Fitting an antibody to a Jeotgalibaca cupin

How can an antibody grip a surface that mixes acidic and basic side chains, histidines and greasy patches, much of it on loops? Every polar group it buries gives up water and needs a partner in return. The target here is a cupin type-2 domain-containing protein from Jeotgalibaca, and the binder is an antibody Fv. All structures, and all verdicts on binding, come from computation rather than measurement.

Target: MSEFVHQEDHFNPISDYSERAIAVYNDDLMAVKVRFNQLTDDRNMHQHMHQQLTYVVRGSFRFYKDDEEIVVKAGDSLLFEPHVRHGCIPLEVNSELFDIFTPMRDEFLDVTKSN

Starting Fv: VH: EVQLVESGGGLVQPGGSLRLSCAASGFTSIGLGMHWVRQAPGKGLEWVASIRLVRGRTYYADSVKGRFTISADTSKNTAYLQMNSLRAEDTAVYYCAREGNIDPGGDNLQFEYWGQGTLVTVSS VL: DIQMTQSPSSLSASVGDRVTITCRASQSVYEALAWYQQKPGKAPKLLIYSADKLLSGVPSRFSGSRSGTDFTLTISSLQPEDFATYYCQQYADYSLTFGQGTKVEIK

Predicted starting complex, target first:
């Protein structure tokens, strides 16, 4: 598990248009930040067993949930139940999300140094 | 070249114990998990156990809970399966397997990499 | 415990045939389903993940689909190297299960 408090973000690229920083976590919860440093049409639709709470920290997004879509902006929050298909595109450069997962997503932690 | 190599199989009497090893090589990272899948002669595949490498969480099929223990030594890129209280129905080829992180953002519990298997025979 | 039931248990087909194998889950596994091919004496080989996504390097004659709890693996035109046993596997949570297998034999 991480420290009680997280104060400095270390963003790592996860695609050509986005990067992730790990915030706090334990065995049951994980919080991460995702920043979109370029606009993209790639919705990156996916689904996972983890329930996801998303808070829009900055900017705006078009979010997709199954066949529905909605535009959200800083201050808005979204909930994705386990296995619900979802994706998003940023509507402004440097739009940022704060994602909380339960259970924690250990695949976001790199146990070894990979390039 | 990436490889998973199982070892430690053999003949053992009912009630006995064996420890299987799965050595990983050629990977650029230790991955997210190591898994054991077995196949009894002439039968289908059966998942046995998994370990999540980052925090050491373990998961077991009901058929082996309390008897088998999966562990890993990430410094050696090796996973282990300690098999105790072996029964005739545990006779199988034991494969180790590893996910390949092929579904970014999604779940990756599908096995892209497999070893060649090691035979465990439980017979008196 | 999620049971995966494959059908048929075996089938005979000729080169060039369209082959369909089904897998039914005892409860929803959403799209968390993989398909594997296994030849005698060899380890299984992953073909499809997330119900319908083809792994890189797998021939395009293989495809997968989902309808509710029913999943289908299709080989559009069977080739000699496709005679094998096929397994589905659900991974909707950390408690994994395989179907019992479908053997595809030469007619």
């Amino acid at each position: 598990m991480s420290e009680f408090v997280h104060q400095e973000d270390h963003f790592n690229p996860i695609s050509d248009y986005s990067e992730r920083a790990i915030a706090v976590y334990n065995d049951d919860l994980m919080a991460v930040k995702v920043r979109f440093n370029q606009l993209t049409d790639d919705r990156n639709m996916h689904q996972h067993m983890h329930q996801q709470l998303t808070y829009v920290v900055r900017g705006s997004f078009r979010f997709y949930k199954d066949d529905e879509e909605i535009v959200v902006k800083a201050g808005d929050s979204l909930l994705f139940e386990p296995h619900v298909r979802h994706g998003c595109i940023p509507l402004e450069v440097n739009s940022e999300l704060f994602d909380i997962f339960t259970p924690m997503r250990d695949e976001f932690l790199d146990v070894t140094k990979s390039n | 070249e990436v490889q998973l190599v199982e070892s430690g199989g053999g003949l053992v009497q009912p009630g006995g114990s064996l420890r299987l090893s799965c050595a990983a090589s050629g990977f650029t990272s230790i991955g997210l998990g190591m898994h054991w899948v077995r196949q009894a002669p002439g039968k289908g595949l059966e998942w046995v156990a998994s370990i999540r490498l980052v925090r050491g969480r373990t998961y077991y099929a009901d058929s082996v809970k309390g008897r088998f223990t999966i562990s890993a030594d990430t410094s050696k890129n090796t996973a282990y399966l300690q098999m105790n209280s072996l029964r005739a129905e545990d006779t199988a080829v034991y494969y180790c397997a590893r996910e390949g992180n092929i579904d970014p953002g999604g779940d990756n519990l599908q096995f892209e990499y497999w070893g060649q298997g090691t035979l465990v025979t439980v017979s008196s | 415990d999620i049971q995966m039931t494959q059908s048929p248990s075996s089938l005979s087909a000729s080169v060039g045939d369209r082959v369909t194998i089904t897998c039914r889950a005892s409860q929803s596994v959403y799209e968390a389903l993989a398909w594997y091919q296994q030849k005698p004496g060899k380890a299984p080989k992953l073909l499809i993940y997330s119900a319908d996504k083809l792994l890189s390097g797998v021939p395009s004659r293989f495809s997968g689909s989902r309808s509710g709890t029913d999943f289908t693996l299709t080989i559009s035109s069977l080739q000699p190297e496709d005679f094998a046993t096929y397994y589905c596997q659900q991974y909707a949570d950390y408690s994994l299960t395989f179907g019992q297998g479908t053997k595809v034999e030469i007619k």

Numbering is sequential along each chain. Binder residues are marked VH or VL, and all others are the target's. Each candidate is compared with the baseline, the best design so far.

Q: Is VH G106P+D107I+L109R predicted to be a better binder than the baseline?

A: No, a far poorer one. In the baseline's CDR-H3, VH Gly106 hydrogen-bonds through its backbone to Arg105, VH Asp107 lies against His48 and bonds to the Met49 backbone, and VH Leu109 grazes Met49. The candidate cannot be placed reliably, so blame cannot be assigned.

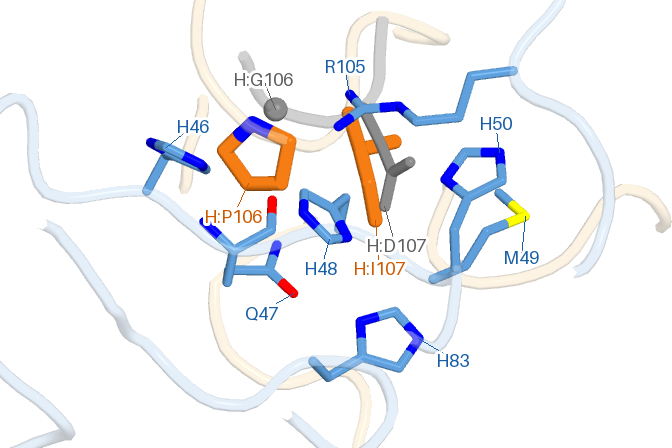
VH G106P+D107I laid onto the earlier pose near His48, Met49 and Arg105, with old side chains gray, new ones orange and target residues blue. Here and below, any dashes link polar atoms that lie close in one sampled model; the discussion ignores those that don't recur across predictions.

Q: Should VH R55K be considered a predicted downgrade?

A: No, essentially a lateral move, and the baseline stays. Lysine keeps this CDR-H2 position's salt bridge to Asp27 but loses arginine's contact with Met104, suggesting that the charge matters most.

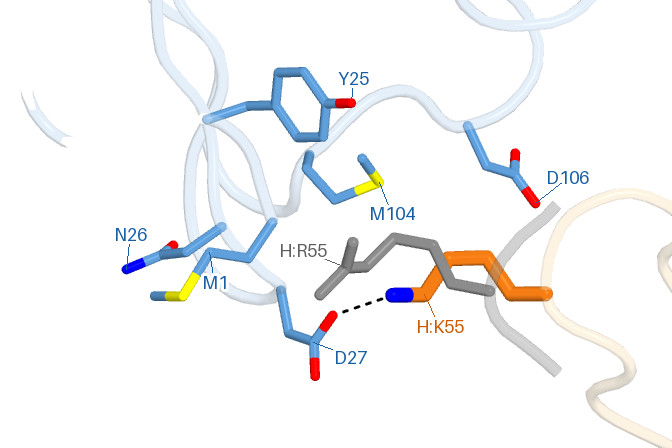
VH R55K near Asp27 and Met104.

Q: Is modelled binding lower or higher after VL A32L?

A: Lower. This CDR-L1 alanine brushes Gln47, whereas leucine brushes His83, and VL Glu31 gains a hydrogen bond to Gln47. These contacts do not explain the loss.

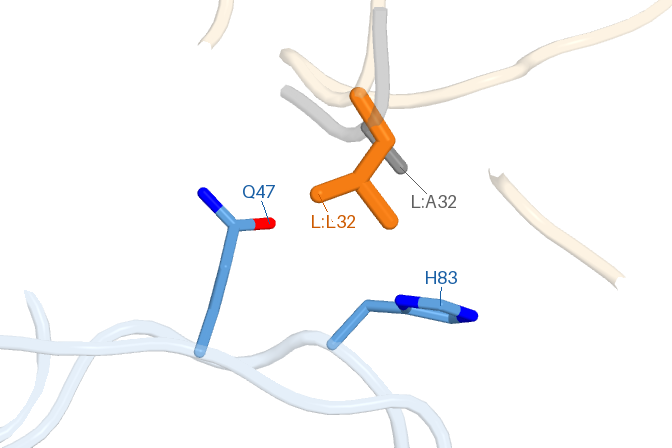
VL A32L near Gln47 and His83.

Q: Does VH S29P + VL K53G raise predicted binding?

A: It doesn't; binding is flat, and neither mutation is kept. In CDR-H1, proline swaps serine's light touch on Thr112 for contact with Asp110 and a backbone bond to Val111. VH Gly31 gains a backbone bond to Glu107, but VH Leu32 leaves that residue, and VL Gly53 loses lysine's marginal contact with Met45. Gains and losses may cancel.

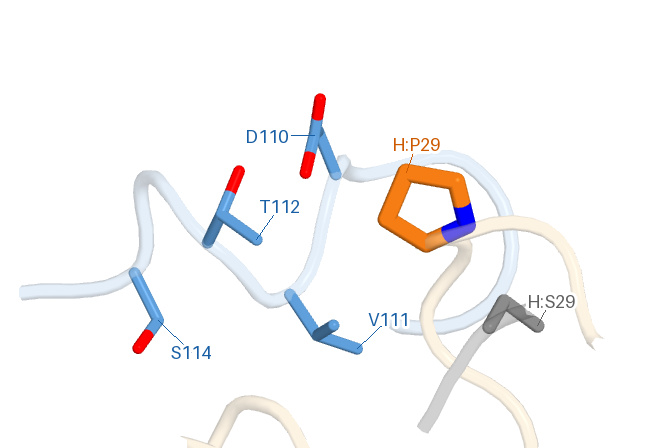
VH S29P near Asp110, Val111 and Thr112.

Q: Should VH G105Y bind worse than the baseline, by prediction?

A: Yes, worse. Tyrosine keeps this CDR-H3 glycine's backbone bond to Arg105, settles against Ile14, Asn44 and His46, and hydrogen-bonds to Ser18. Elsewhere, VH Ser29 bonds to Asp110 and VH Pro104 to Arg20. Added contacts evidently guarantee nothing; perhaps they fail to repay the cost of burying the hydroxyl.

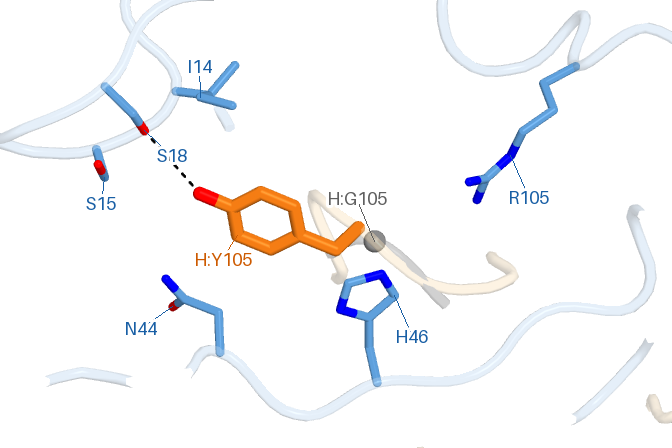
VH G105Y near Ile14, Ser18, Asn44 and His46.

Q: With VH G105W, does predicted binding drop?

A: No, it climbs, and this becomes the baseline. Tryptophan keeps glycine's bond to Arg105 and meets Ile14, Asn44 and His46, but unlike tyrosine also reaches Val34 and Phe36 on the target's strands and hydrogen-bonds to Asn44. Its larger ring probably fills this partly hydrophobic pocket better. VH Ser29 and VH Pro104 gain the same bonds as with tyrosine, VH Asp107 adds a backbone bond to Gln47, and VH Arg55 leaves Met104.

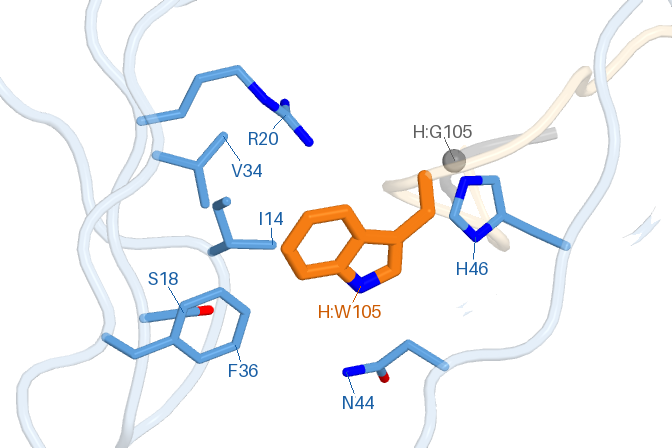
VH G105W near Ile14, Val34, Phe36, Asn44 and His46.

Q: Is VH P104R+D107K expected to be the better binder?

A: No, it is much poorer. In the baseline, VH Pro104 rests on Ile14 and bonds to Arg20, while VH Asp107 holds the Gln47–Met49 loop. Lysine might seem to relieve the aspartate's like-charge approach to the target's Glu107, but no dependable pose emerges. Either mutation could be responsible.

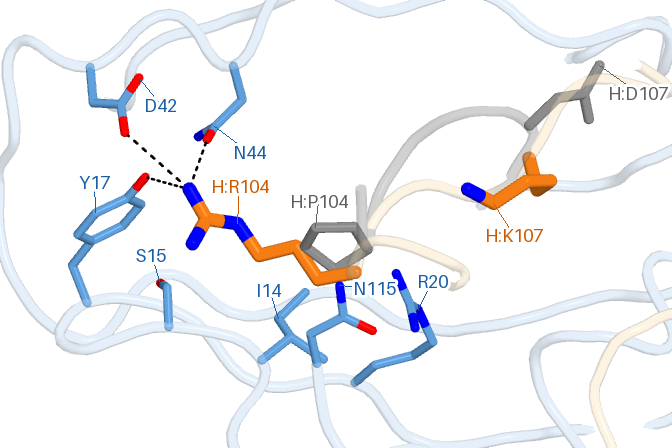
VH P104R+D107K with Ile14, Arg20 and Asn44.

Q: Is VL A32Q+D93M+Y94M a predicted downgrade?

A: Yes, a downgrade. Glutamine presses on Gln47, which alanine only skimmed, and bonds to His83, while VH Arg52 gains a salt bridge to Glu107. However, neither CDR-L3 methionine holds the target, where VL Tyr94 leaned on Met49 and VL Asp93 grazed it. VH Asp107 also stops leaning on Met49, so uncovering that greasy side chain may be the cost.

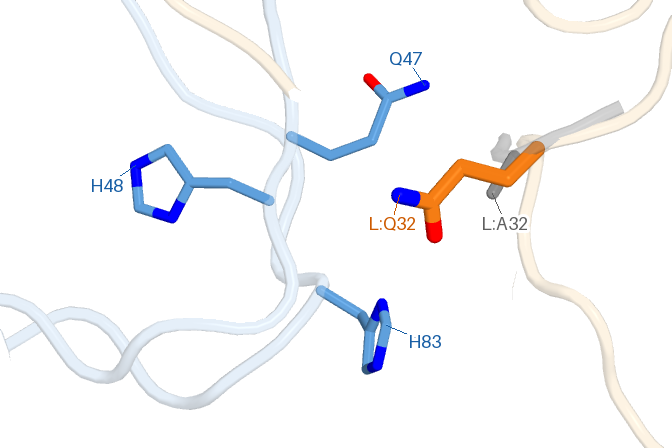
VL A32Q near Gln47, His48 and His83.

Q: Is computed binding lower or higher after VH G31S + VL A92F?

A: Higher, and both mutations join the baseline. Serine retains glycine's backbone bond to Asp110. In CDR-L3, phenylalanine retains alanine's backbone bond to His83 and now also lies against that histidine. Aromatic rings pair well with histidine, a plausible source of the gain, though neither mutation is tested alone.

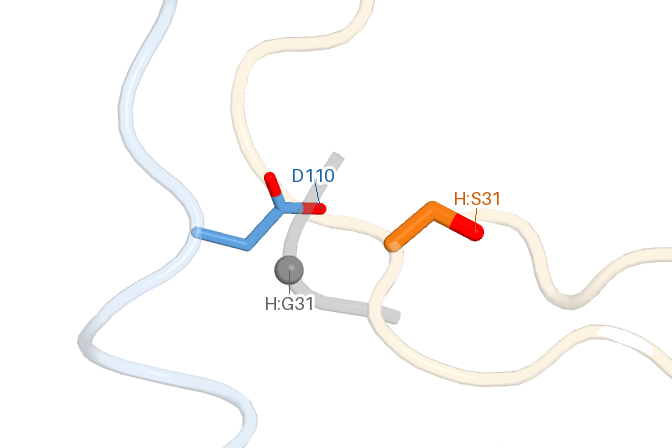
VH G31S beside Asp110, with the old binder laid onto the new pose.

Q: Does VH W105Y + VL D93E raise expected binding?

A: It doesn't; it lowers it sharply. The baseline has tryptophan in the Val34–Phe36 pocket and VL Asp93 just reaching Met49; the candidate's placement is too uncertain to read contacts from. Losing tryptophan is the likelier cause, given tyrosine's earlier showing, but the glutamate may contribute.

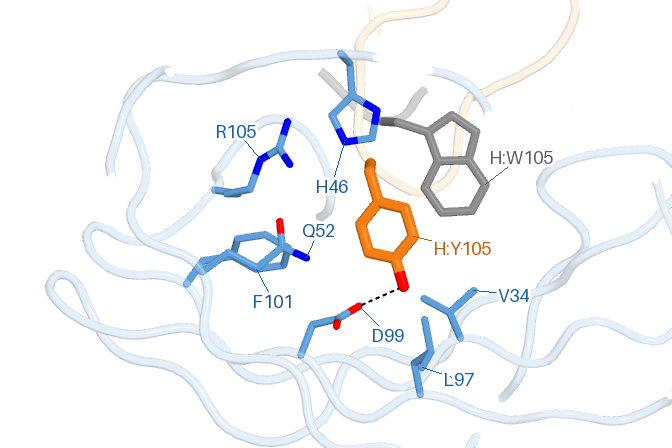
VH W105Y with Val34, His46 and Arg105.

Q: Should VH I30T+G106Q+D107G bind worse, by prediction?

A: Yes, far worse. Threonine makes a backbone bond to Asp110, which isoleucine only brushed. Glutamine keeps the bond to Arg105 and adds contacts with His46 and the Gln47 backbone, and VH Val54 meets Asp106. But VH Gly107, while still bonded to Gln47, loses aspartate's hold on His48 and the Met49 backbone. That loss, or strain from replacing VH Gly106, may outweigh the additions.

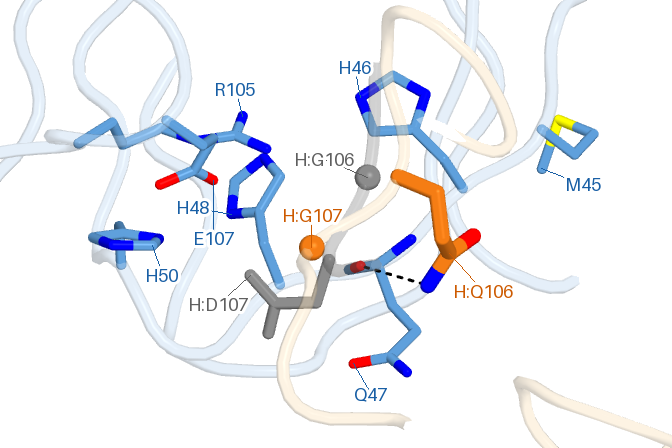
VH G106Q+D107G near His46, Gln47, His48 and Arg105.

Q: With VH G33P+N101R + VL E31D, does modelled binding drop?

A: No, it climbs, and all three mutations are carried forward. VH Asn101 in CDR-H3 had no stable partner, whereas arginine lies along Glu107 and forms a salt bridge with Asp110, suiting this acidic stretch. VH position 33 still makes no lasting contact, and VL Asp31 rests on Arg85 as glutamate did. In CDR-H1, VH Thr28 now bonds to the Lys113 backbone, and VH Ser29 and VH Ile30 to that of Val111. Arginine is the obvious suspect, but the gain belongs to the set.

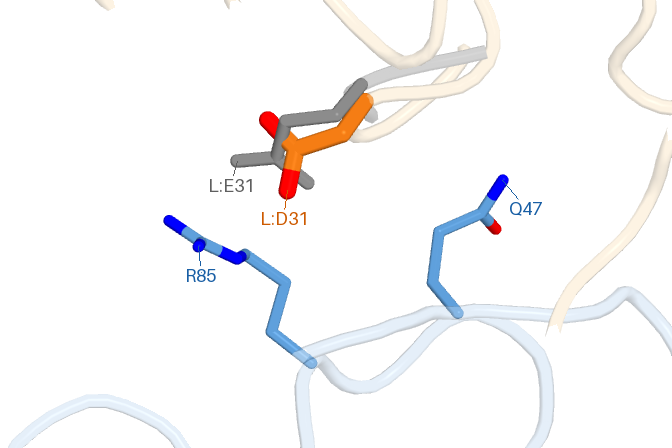
VL E31D near Gln47 and Arg85.

Q: Is VH W105Y + VL F92I predicted to be a better binder?

A: No, a far poorer one. Tyrosine bonds to Ser18 but gives up tryptophan's contacts with Val34 and Phe36. Isoleucine still meets His83, without phenylalanine's backbone bond. VH Pro104 leaves Ile14 and VL Tyr94 leaves Met49, and new links from VH Arg52 to Glu107 and VL Ser50 to Gln47 apparently cannot compensate. Both mutations may contribute.

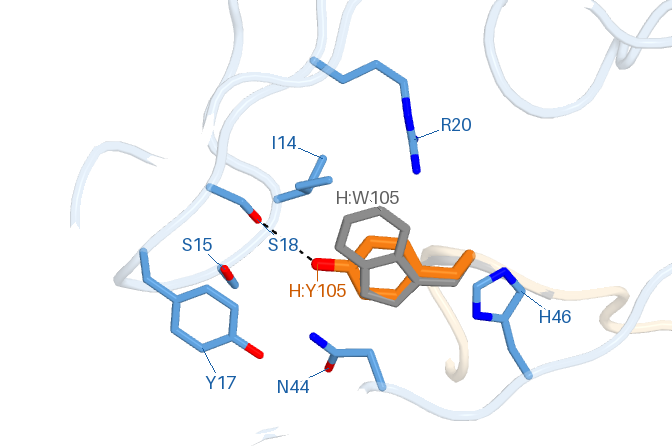
VH W105Y near Ile14, Ser18, Asn44 and His46.

Q: Should VH G106Y count as a predicted downgrade?

A: Yes, a large one. Glycine bonds to Arg105 through its backbone, while with tyrosine the complex cannot be modelled with confidence. This lone mutation suggests that the position lacks room for a ring or needs glycine's backbone freedom, which also fits the proline and glutamine candidates.

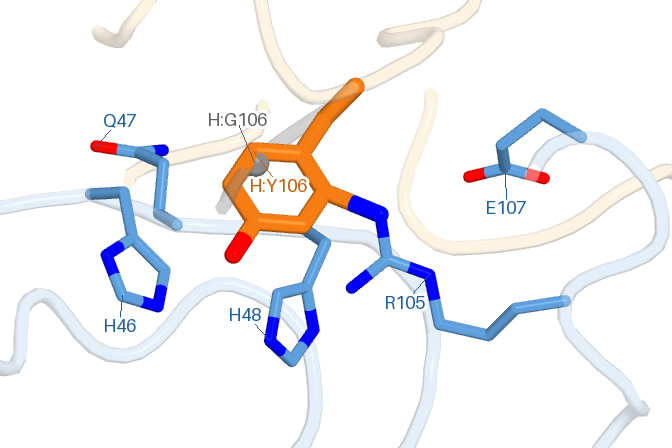
VH G106Y with His46, Gln47, His48 and Arg105.

Q: Is predicted binding lower or higher after VH R101I?

A: Lower, so arginine stays. Isoleucine touches Val111 but forfeits the Glu107 contact and the Asp110 salt bridge. The bonds from VH Thr28, VH Ser29 and VH Ile30 also vanish, although VH Ser31 gains contact with Asp110 and VH Arg55 pairs with Asp106. Arginine probably steadies this target segment for CDR-H1.

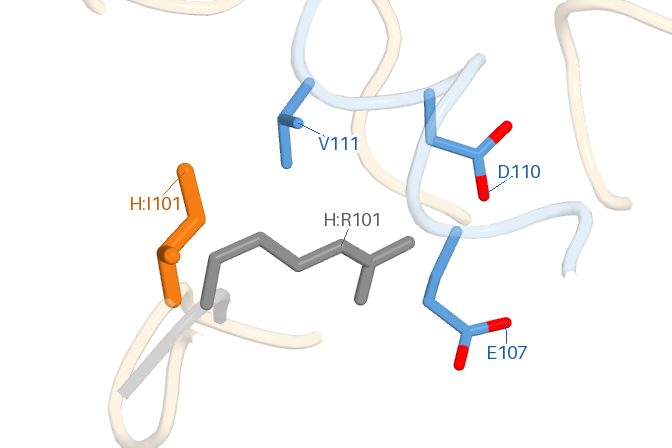
VH R101I near Glu107, Asp110 and Val111.

The best design overall carries VH G31S+G33P+N101R+G105W and VL E31D+A92F. It is predicted to bind far better than the start, with a confidently modelled interface.

Final Fv: VH: EVQLVESGGGLVQPGGSLRLSCAASGFTSISLPMHWVRQAPGKGLEWVASIRLVRGRTYYADSVKGRFTISADTSKNTAYLQMNSLRAEDTAVYYCAREGRIDPWGDNLQFEYWGQGTLVTVSS VL: DIQMTQSPSSLSASVGDRVTITCRASQSVYDALAWYQQKPGKAPKLLIYSADKLLSGVPSRFSGSRSGTDFTLTISSLQPEDFATYYCQQYFDYSLTFGQGTKVEIK

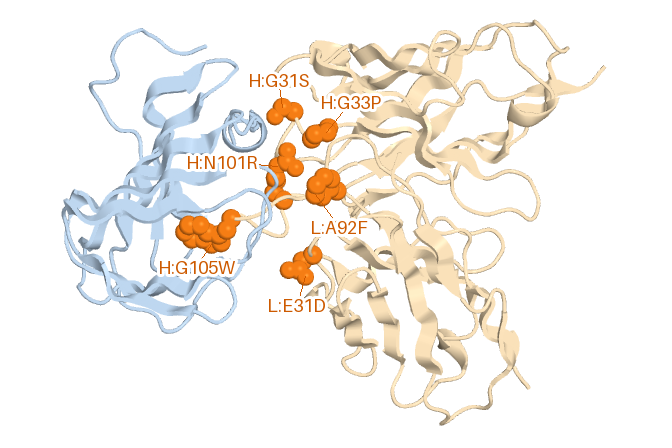
The final complex, with the target pale blue, the binder pale orange and side chains differing from the start as orange spheres.

What does this target want? The predictions favor a CDR-H3 with tryptophan at VH 105, reaching Ile14, Val34 and Phe36, glycine at VH 106 against Arg105, and arginine at VH 101 facing Glu107 and Asp110, with CDR-H1 bonding to the backbone of Val111 and Lys113. In CDR-H2, VH Arg52 pairs with Asp106, and either arginine or lysine at VH 55 serves Asp27. Evidence from combined mutations alone supports keeping VH Pro104 on Ile14, VH Asp107 on the Gln47–Met49 loop, and aromatic rings at VL 92 and VL 94 for His83 and Met49. The predictions argue against tyrosine at VH 105, replacing VH Gly106, trading VH Arg101 for a hydrophobic side chain, and enlarging VL Ala32.